# Substitutions in a nanobody against a DinB family protein

The target is a DinB family protein from Bacteroidota.

Target sequence: MQKQIADRIIFLCDVLPDKFRQIPAADFQTWPQPTKWSQQEILGHLIDSAANNHQRFVRGQIEDTPTVFYQQDQWVNIQAYQQENKDILISLWESYNRHLAHVITQVANENLEKECRGKDGSTVTLAFLIEDYLRHLEHHLHQIIVY

Starting nanobody, numbered sequentially along the chain: QVQLQESGGGLVQAGGSLTLSCAVSGLIDSLDVVGWFRQAPGKEREFVAAIYWSNGYAYYTDSVKGRFTISRDNAKNTVFLQMNSLKPEDTAVYYCAAVDFVEDFGLFIPDNFDYWGQGTQVTVSS

The predicted pose of the binder on its target:
């Protein structure tokens, strides 16, 4: 499970950054609708998701059911991804996800049952969170580019 | 364009069991999560259980963990809620709900679900 998820993340990191760089900057920054993120903001959101789940994958192995969540829309707005350098964002997304793939491979099987707590007080296992990270990642990547 | 139809509600004594069914029809291939909410008289609709459509991962609110089981039958496009060791506080109208995408697991709230059934009454007598 960990290896299969990590291998998929590495594949995406091998293929997608060059494709992102080929998207014209004007298209990358276009809001498709008044209430929707641009492609650049979606990529920023995926960096935030990597940061949040980095906390879950590490702290979940050493703390007792740590509470880890964030305000997705507020984080995108405050960090102003729309105004940041596109190449910086692409490089950060790639490097952070390569690191997360490594972290995922290092989660021992006996730690997969350890839990994190969400905003509503409910808990899920690290096994779920690792699989869900990839589901969420590819959902948003498909909003940026066809692959 | 997803329709949900609940069945299986009824009256049961405390400690008893009941199985709820939710028939799912329409554009089901786009669904991310199907789940159950409940509403007791004078209370807000609250999350009970959910199942991720793609991988079958089941998720429960704390008060039903170990007593309730959510499952699916893909051949019949039906989601089940098996309720065991029922308590009077489980008395509520139970609603099947579905959504095309959920951003994070701690966000199973009514406002985040797009499709709803009409509800089925469960009454647990003491």
């Amino acid at each position: 499970m960990q290896k299969q998820i990590a291998d998929r993340i590495i594949f995406l990191c091998d293929v997608l950054p060059d494709k992102f760089r080929q998207i014209p900057a004007a298209d990358f920054q276009t809001w498709p609708q008044p209430t929707k993120w641009s492609q650049q903001e979606i990529l920023g959101h995926l960096i935030d998701s990597a940061a949040n789940n980095h906390q879950r994958f590490v702290r979940g192995q050493i703390e007792d059911t740590p509470t880890v969540f964030y305000q997705q829309d507020q984080w995108v707005n405050i960090q102003a991804y729309q105004q940041e350098n596109k190449d910086i964002l692409i490089s950060l997304w790639e490097s952070y996800n390569r690191h997360l793939a490594h972290v995922i491979t290092q989660v021992a099987n006996e730690n997969l049952e350890k839990e994190c707590r969400g905003k509503d007080g409910s808990t899920v296992t690290l096994a779920f969170l690792i699989e869900d990270y990839l589901r969420h990642l590819e959902h948003h990547l498909h909003q940026i580019i066809v692959y | 364009q997803v329709q949900l139809q609940e069945s299986g509600g009824g009256l049961v004594q405390a400690g008893g069991s009941l199985t709820l069914s939710c028939a799912v029809s329409g554009l089901i291939d786009s669904l991310d999560v199907v789940g159950w909410f409940r509403q007791a008289p004078g209370k807000e609709r609250e999350f009970v259980a959910a199942i991720y459509w793609s991988n079958g991962y089941a998720y429960y609110t704390d008060s039903v963990k170990g007593r309730f089981t959510i499952s699916r039958d893909n051949a019949k496009n039906t989601v089940f809620l098996q309720m065991n060791s029922l308590k009077p506080e489980d008395t509520a109208v139970y609603y099947c709900a579905a959504v095309d995408f959920v951003e994070d697991f701690g966000l199973f709230i009514p406002d985040n679900f797009d499709y709803w059934g009409q509800g089925t009454q469960v009454t647990v007598s003491s």

All structures and binding outcomes here are computed predictions, with no experiments behind them.

## Mutant 1: N55T

N55, in the binder's CDR2, only grazes target E131. With N55T, predicted affinity stays about where it was. Threonine makes no steady contact, suggesting this position contributes little, and the starting design remains the baseline.

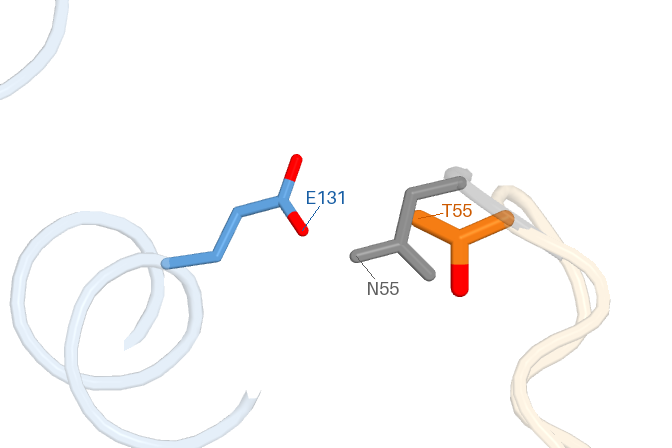
N55T near target E131, with the old side chain gray, the new one orange and target residues blue. Here and below, any dashes link polar atoms that lie close in one sampled model; the discussion ignores those that don't recur across predictions.

## Mutant 2: F101L

F101, in the binder's CDR3, lies against the target's helical R135, H136 and H139. When F101L is modeled, the complex is destabilized. Leucine reaches only H139, and binder V102 loses its backbone hydrogen bond to target R135. Spanning this patch probably takes a broad ring.

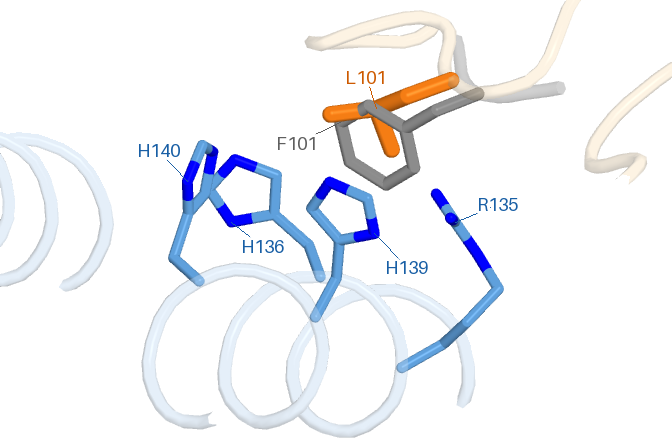
F101L with target R135, H136, H139 and H140.

## Mutant 3: L107V

CDR3 residue L107 brushes target Q72 and K119. The L107V substitution is roughly neutral for predicted affinity. Valine settles against K119, while binder K65 loses a hydrogen bond to target T123. Either aliphatic side chain seems adequate, and the baseline keeps leucine.

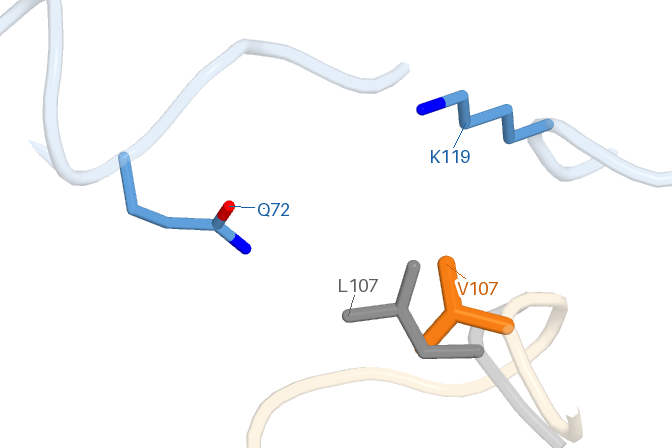
L107V with target Q72 and K119.

## Mutant 4: Y59T

Y59, in CDR2, hydrogen-bonds to target S122 and rests on S122 and V124. With Y59T, predicted affinity rises, giving a new baseline. Threonine bonds to the backbone of target T123, and the binder's framework gains salt bridges, D62 to target R117 and K65 to target E115. In this design, the smaller residue may let the framework settle closer to the target's strands.

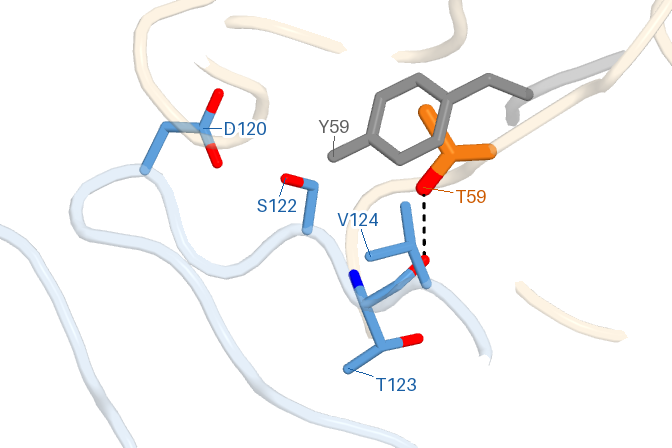
Y59T with target S122, T123 and V124.

## Mutant 5: N55V and G106W

Binder N55 now skims target F128, and G106 in CDR3 shares a backbone hydrogen bond with target D120. Modeling both substitutions destabilizes the complex.

Valine makes no steady contact. Tryptophan meets target F69, G118 and K119, but the D120 bond, T59's bond and both framework salt bridges disappear. Since position 55 tolerated threonine, tryptophan's bulk is the likelier, though unproven, cause.

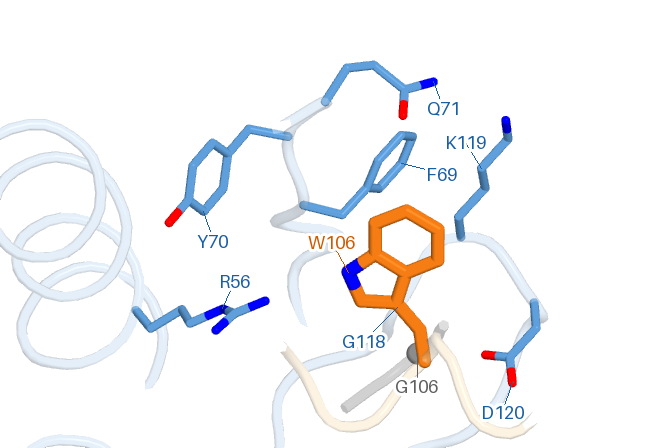
G106W with target F69, G118, K119 and D120.

## Mutant 6: D32R and F105L

D32, in CDR1, forms a salt bridge with target R135. Binder F105 nestles among target R56, C116, R117, G118, V124 and L129. Together, D32R and F105L sharply reduce predicted affinity.

Arginine pairs with target D132 but brings its positive charge close to R135, and leucine loses C116 and L129. Repulsion and an underfilled pocket could both contribute.

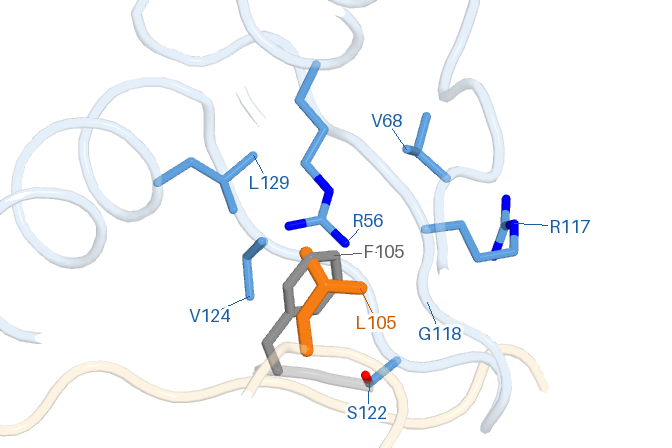
F105L with target R56, R117, G118, V124 and L129.

## Mutant 7: Y57S and E103I

Y57, in CDR2, covers target V124 and F128 and bonds to the T125 backbone. E103, in CDR3, hydrogen-bonds to target H45, H136 and H140 and touches Q72. With Y57S and E103I, predicted affinity falls steeply.

The model cannot place this binder reliably, so there are no new contacts to read. Serine lacks the ring and isoleucine cannot hydrogen-bond through its side chain, so either could be responsible.

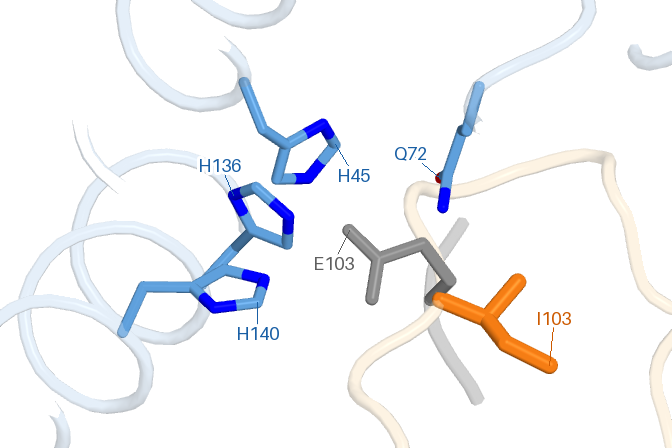
E103I with target H45, Q72, H136 and H140.

## Mutant 8: Y52F and T59Y

In CDR2, Y52 leans on target F128, and T59 bonds to the target's T123 backbone. When Y52F and T59Y are modeled, the complex is destabilized.

F52 keeps F128 and adds target R135. Y59 regains its original contacts, but the T123 bond goes, as does binder Y57's hold on target V124 and T125. Undoing mutant 4 plausibly explains the decline, though Y52F may share in it.

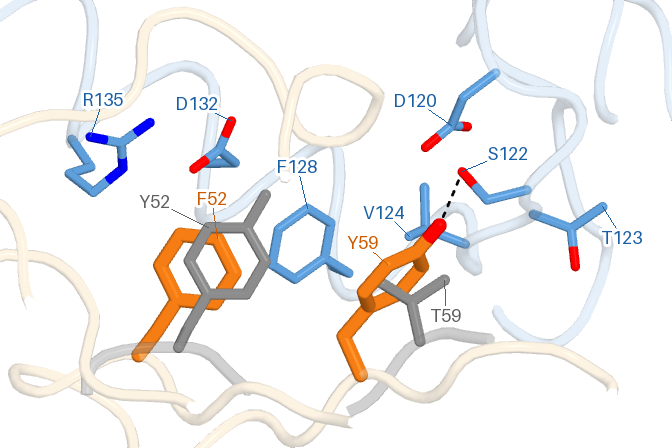
T59Y and Y52F with target S122, T123, V124, F128 and R135.

## Mutant 9: E103T and F108R

Binder E103 engages the target's histidine cluster, while F108 in CDR3 touches target D120 and bonds to it through the backbone. The E103T and F108R substitutions greatly reduce predicted affinity.

Arginine preserves the D120 contacts, but threonine bonds only to target Q72, and the framework salt bridges vanish. Threonine is probably too short for the histidines, although its effect is not isolated.

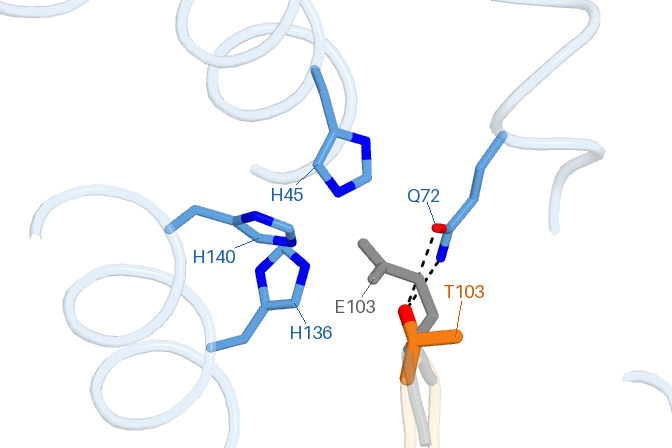
E103T with target H45, Q72, H136 and H140.

## Mutant 10: V33T, T59Y and I109L

V33 in CDR1 and I109 in CDR3 have no steady target contact, while binder T59 bonds to target T123. With V33T, T59Y and I109L, predicted affinity falls.

T33 and L109 also stay clear of the target. Y59 lies on target V124 and F128, and hydrogen bonds to target T123, T125 and D120 are lost. As in mutant 8, the tyrosine may be disturbing binder Y57.

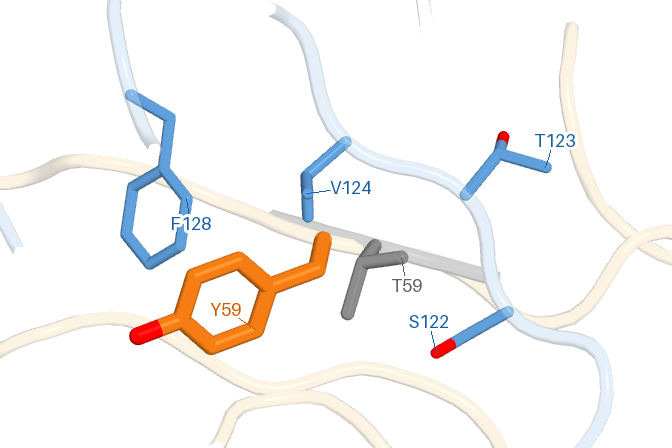
T59Y with target S122, T123, V124 and F128.

## Mutant 11: F101Y and V102L

Binder F101 spans target R135, H136 and H139, and V102 only grazes R135. When F101Y and V102L are modeled, the complex is stabilized, and this becomes the baseline.

Tyrosine keeps R135 and H139, while leucine still has little contact. Binder F105 gains packing and a backbone bond with target S122, though G106 loses its bond to target D120. The benefit may come from a shift in CDR3.

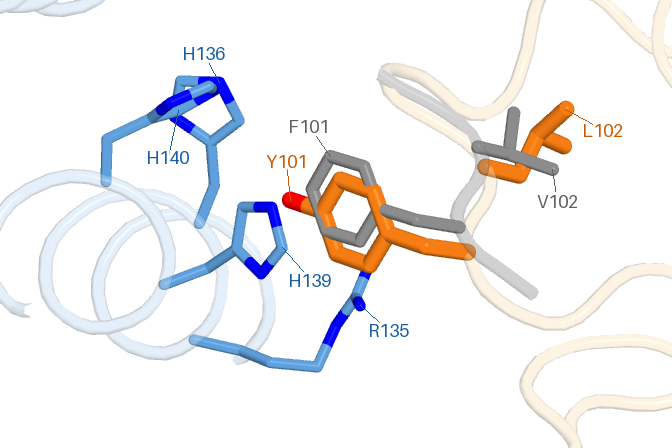
F101Y and V102L with target R135, H136 and H139.

## Mutant 12: T59Y, I109L and F113I

Binder T59 bonds to the target's T123 backbone, while I109 and F113 in CDR3 make no steady contact. The T59Y, I109L and F113I substitutions enhance predicted affinity, and all carry forward.

Y59 rests on target S122 and V124, L109 now reaches target K119 and D120, and binder G106 recovers its D120 bond. I113 stays off the target. T59Y and I109L also appeared in the weaker mutant 10, so their value seems to depend on context, perhaps F113I or the changes at 101 and 102.

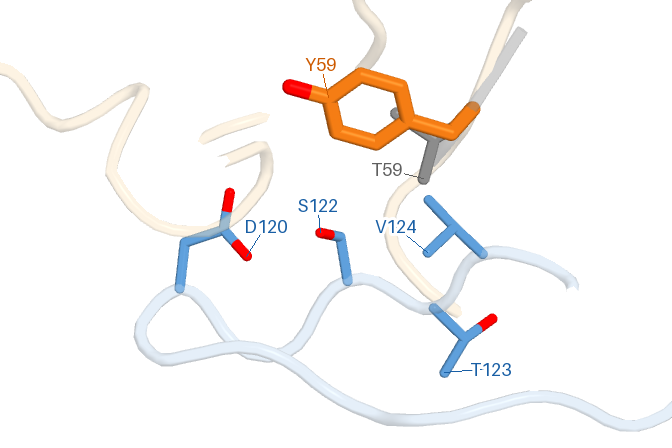
T59Y with target D120, S122, T123 and V124.

## Mutant 13: E103V, F105N and G106V

Binder E103 bonds to the target's histidines, F105 fills the pocket by target V124 and L129, and G106 bonds to target D120. With E103V, F105N and G106V, predicted affinity drops sharply.

V103 retains only target Q72, N105 moves to target R56, F69 and Y70, and V106 lands on target V124. CDR3 apparently sits differently once these anchors are removed together.

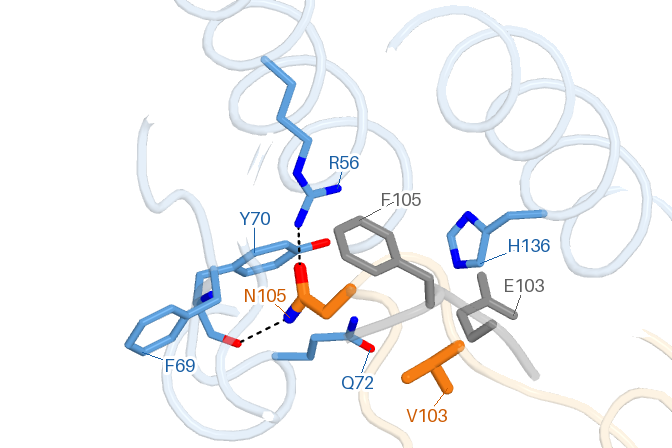
F105N and E103V with target R56, F69, Y70, Q72 and H136, the old binder laid onto the new pose.

## Mutant 14: Y101F

In the baseline, binder Y101 covers target R135, H136 and H139. When Y101F is modeled, the complex is essentially unaffected, and tyrosine stays. Phenylalanine covers the same residues, so the hydroxyl seems dispensable. This hints that V102L drove the gain in mutant 11.

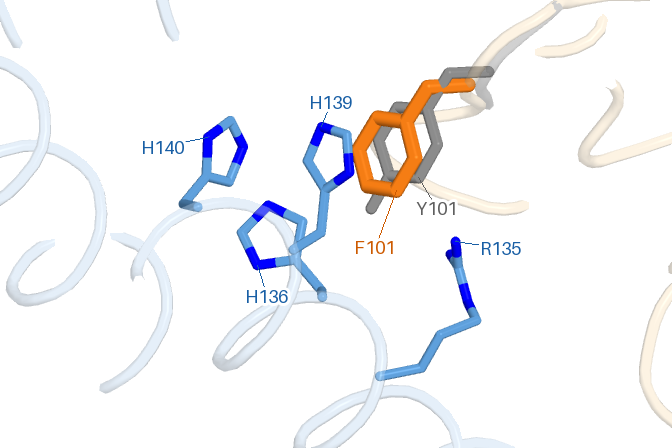
Y101F with target R135, H136 and H139.

## Mutant 15: Y57F, L102Y and F108H

Binder Y57 touches target V124 and F128 and bonds to the T125 backbone. Binder L102 and F108 merely brush target R135 and D120, respectively. The Y57F, L102Y and F108H substitutions strongly reduce predicted affinity.

F57 keeps only F128, and H108 makes no steady contact. Y102 gains hydrogen bonds to target D132 and R135, yet these do not rescue the design. Losing Y57's hydroxyl may matter, but the three effects cannot be separated.

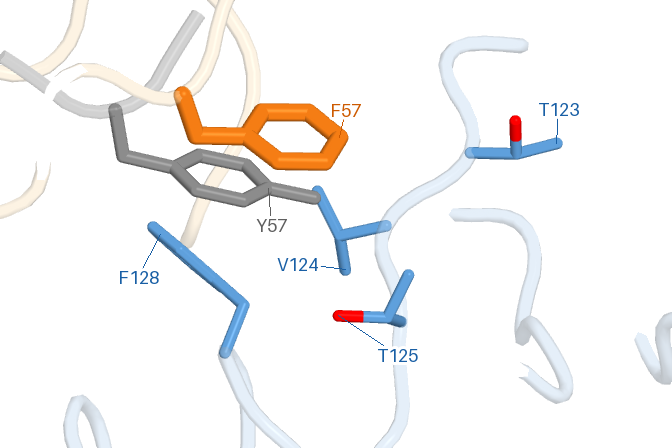
Y57F with target V124, T125 and F128.

## Mutant 16: L102G

Binder L102 has only a glancing contact with target R135. With L102G, predicted affinity falls steeply. Glycine grazes the same residue, so direct contacts do not explain the loss. Binder F105 and G106 shift partners, suggesting that a side chain at 102 helps hold CDR3 in shape.

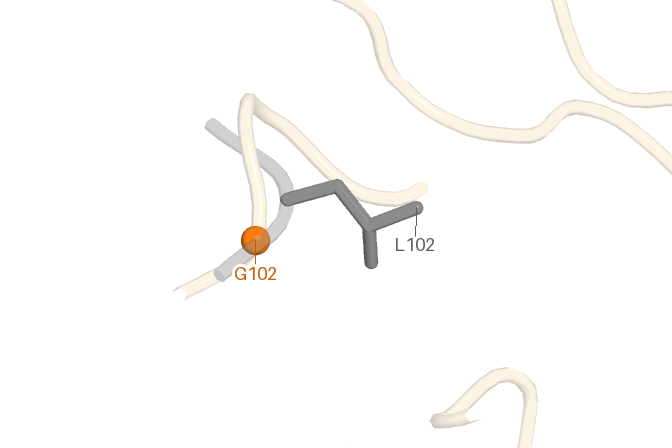
L102G, with no target residue close enough to draw.

## Mutant 17: Y101H and D104G

Binder Y101 lies on target R135, H136 and H139, and D104 forms a salt bridge with target R56. When Y101H and D104G are modeled, the complex is severely destabilized, and no reliable binding arrangement emerges. The smaller, more polar ring, the missing charge and glycine's flexibility are all plausible causes.

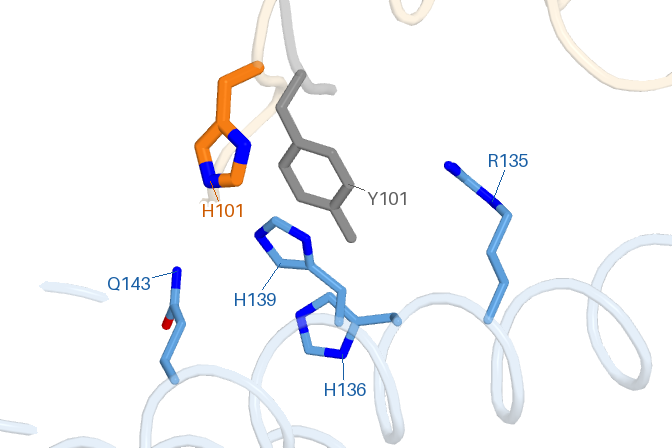
Y101H with target R135, H136, H139 and Q143, the mutant laid onto the baseline's pose.

## What this target wants from a binder

The best design is mutant 12, which differs from the start by F101Y, V102L, I109L and F113I. Its interface is modeled with confidence, and its predicted binding is far better.

Final sequence: QVQLQESGGGLVQAGGSLTLSCAVSGLIDSLDVVGWFRQAPGKEREFVAAIYWSNGYAYYTDSVKGRFTISRDNAKNTVFLQMNSLKPEDTAVYYCAAVDYLEDFGLFLPDNIDYWGQGTQVTVSS

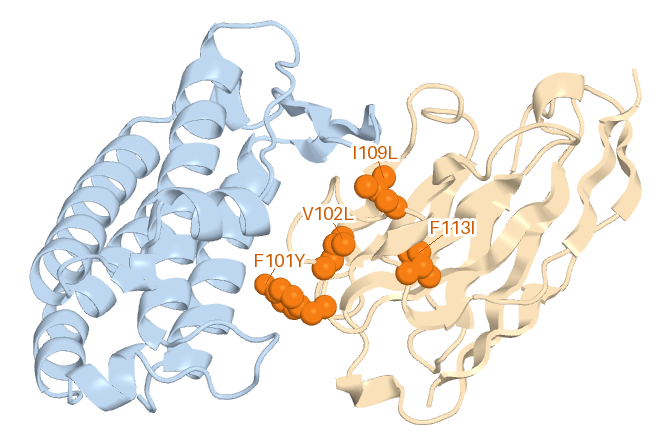
The final complex, with the target pale blue, the binder pale orange and side chains that differ from the start as orange spheres.

The predictions favor an interface led by the binder's CDR3: phenylalanine or tyrosine at 101 against the target's R135 helix, glutamate at 103 for its histidines, aspartate at 104 for its R56, and phenylalanine at 105 by its V124 and L129. Glycine at 106 and leucine at 109 meet the target's D120 loop, while leucine at 102 probably supports CDR3's shape.

Elsewhere on the binder, they favor tyrosines at 52 and 57 around target F128, and D32, D62 and K65 opposite target R135, R117 and E115. Position 59 takes threonine or tyrosine depending on context, and 55 and 107 tolerate conservative changes.

The clearest things to avoid are leucine at 101 and glycine at 102. Replacing E103, D104, F105 or Y57, enlarging G106 and reversing D32's charge also fare poorly in the models, though each was tried only alongside other substitutions.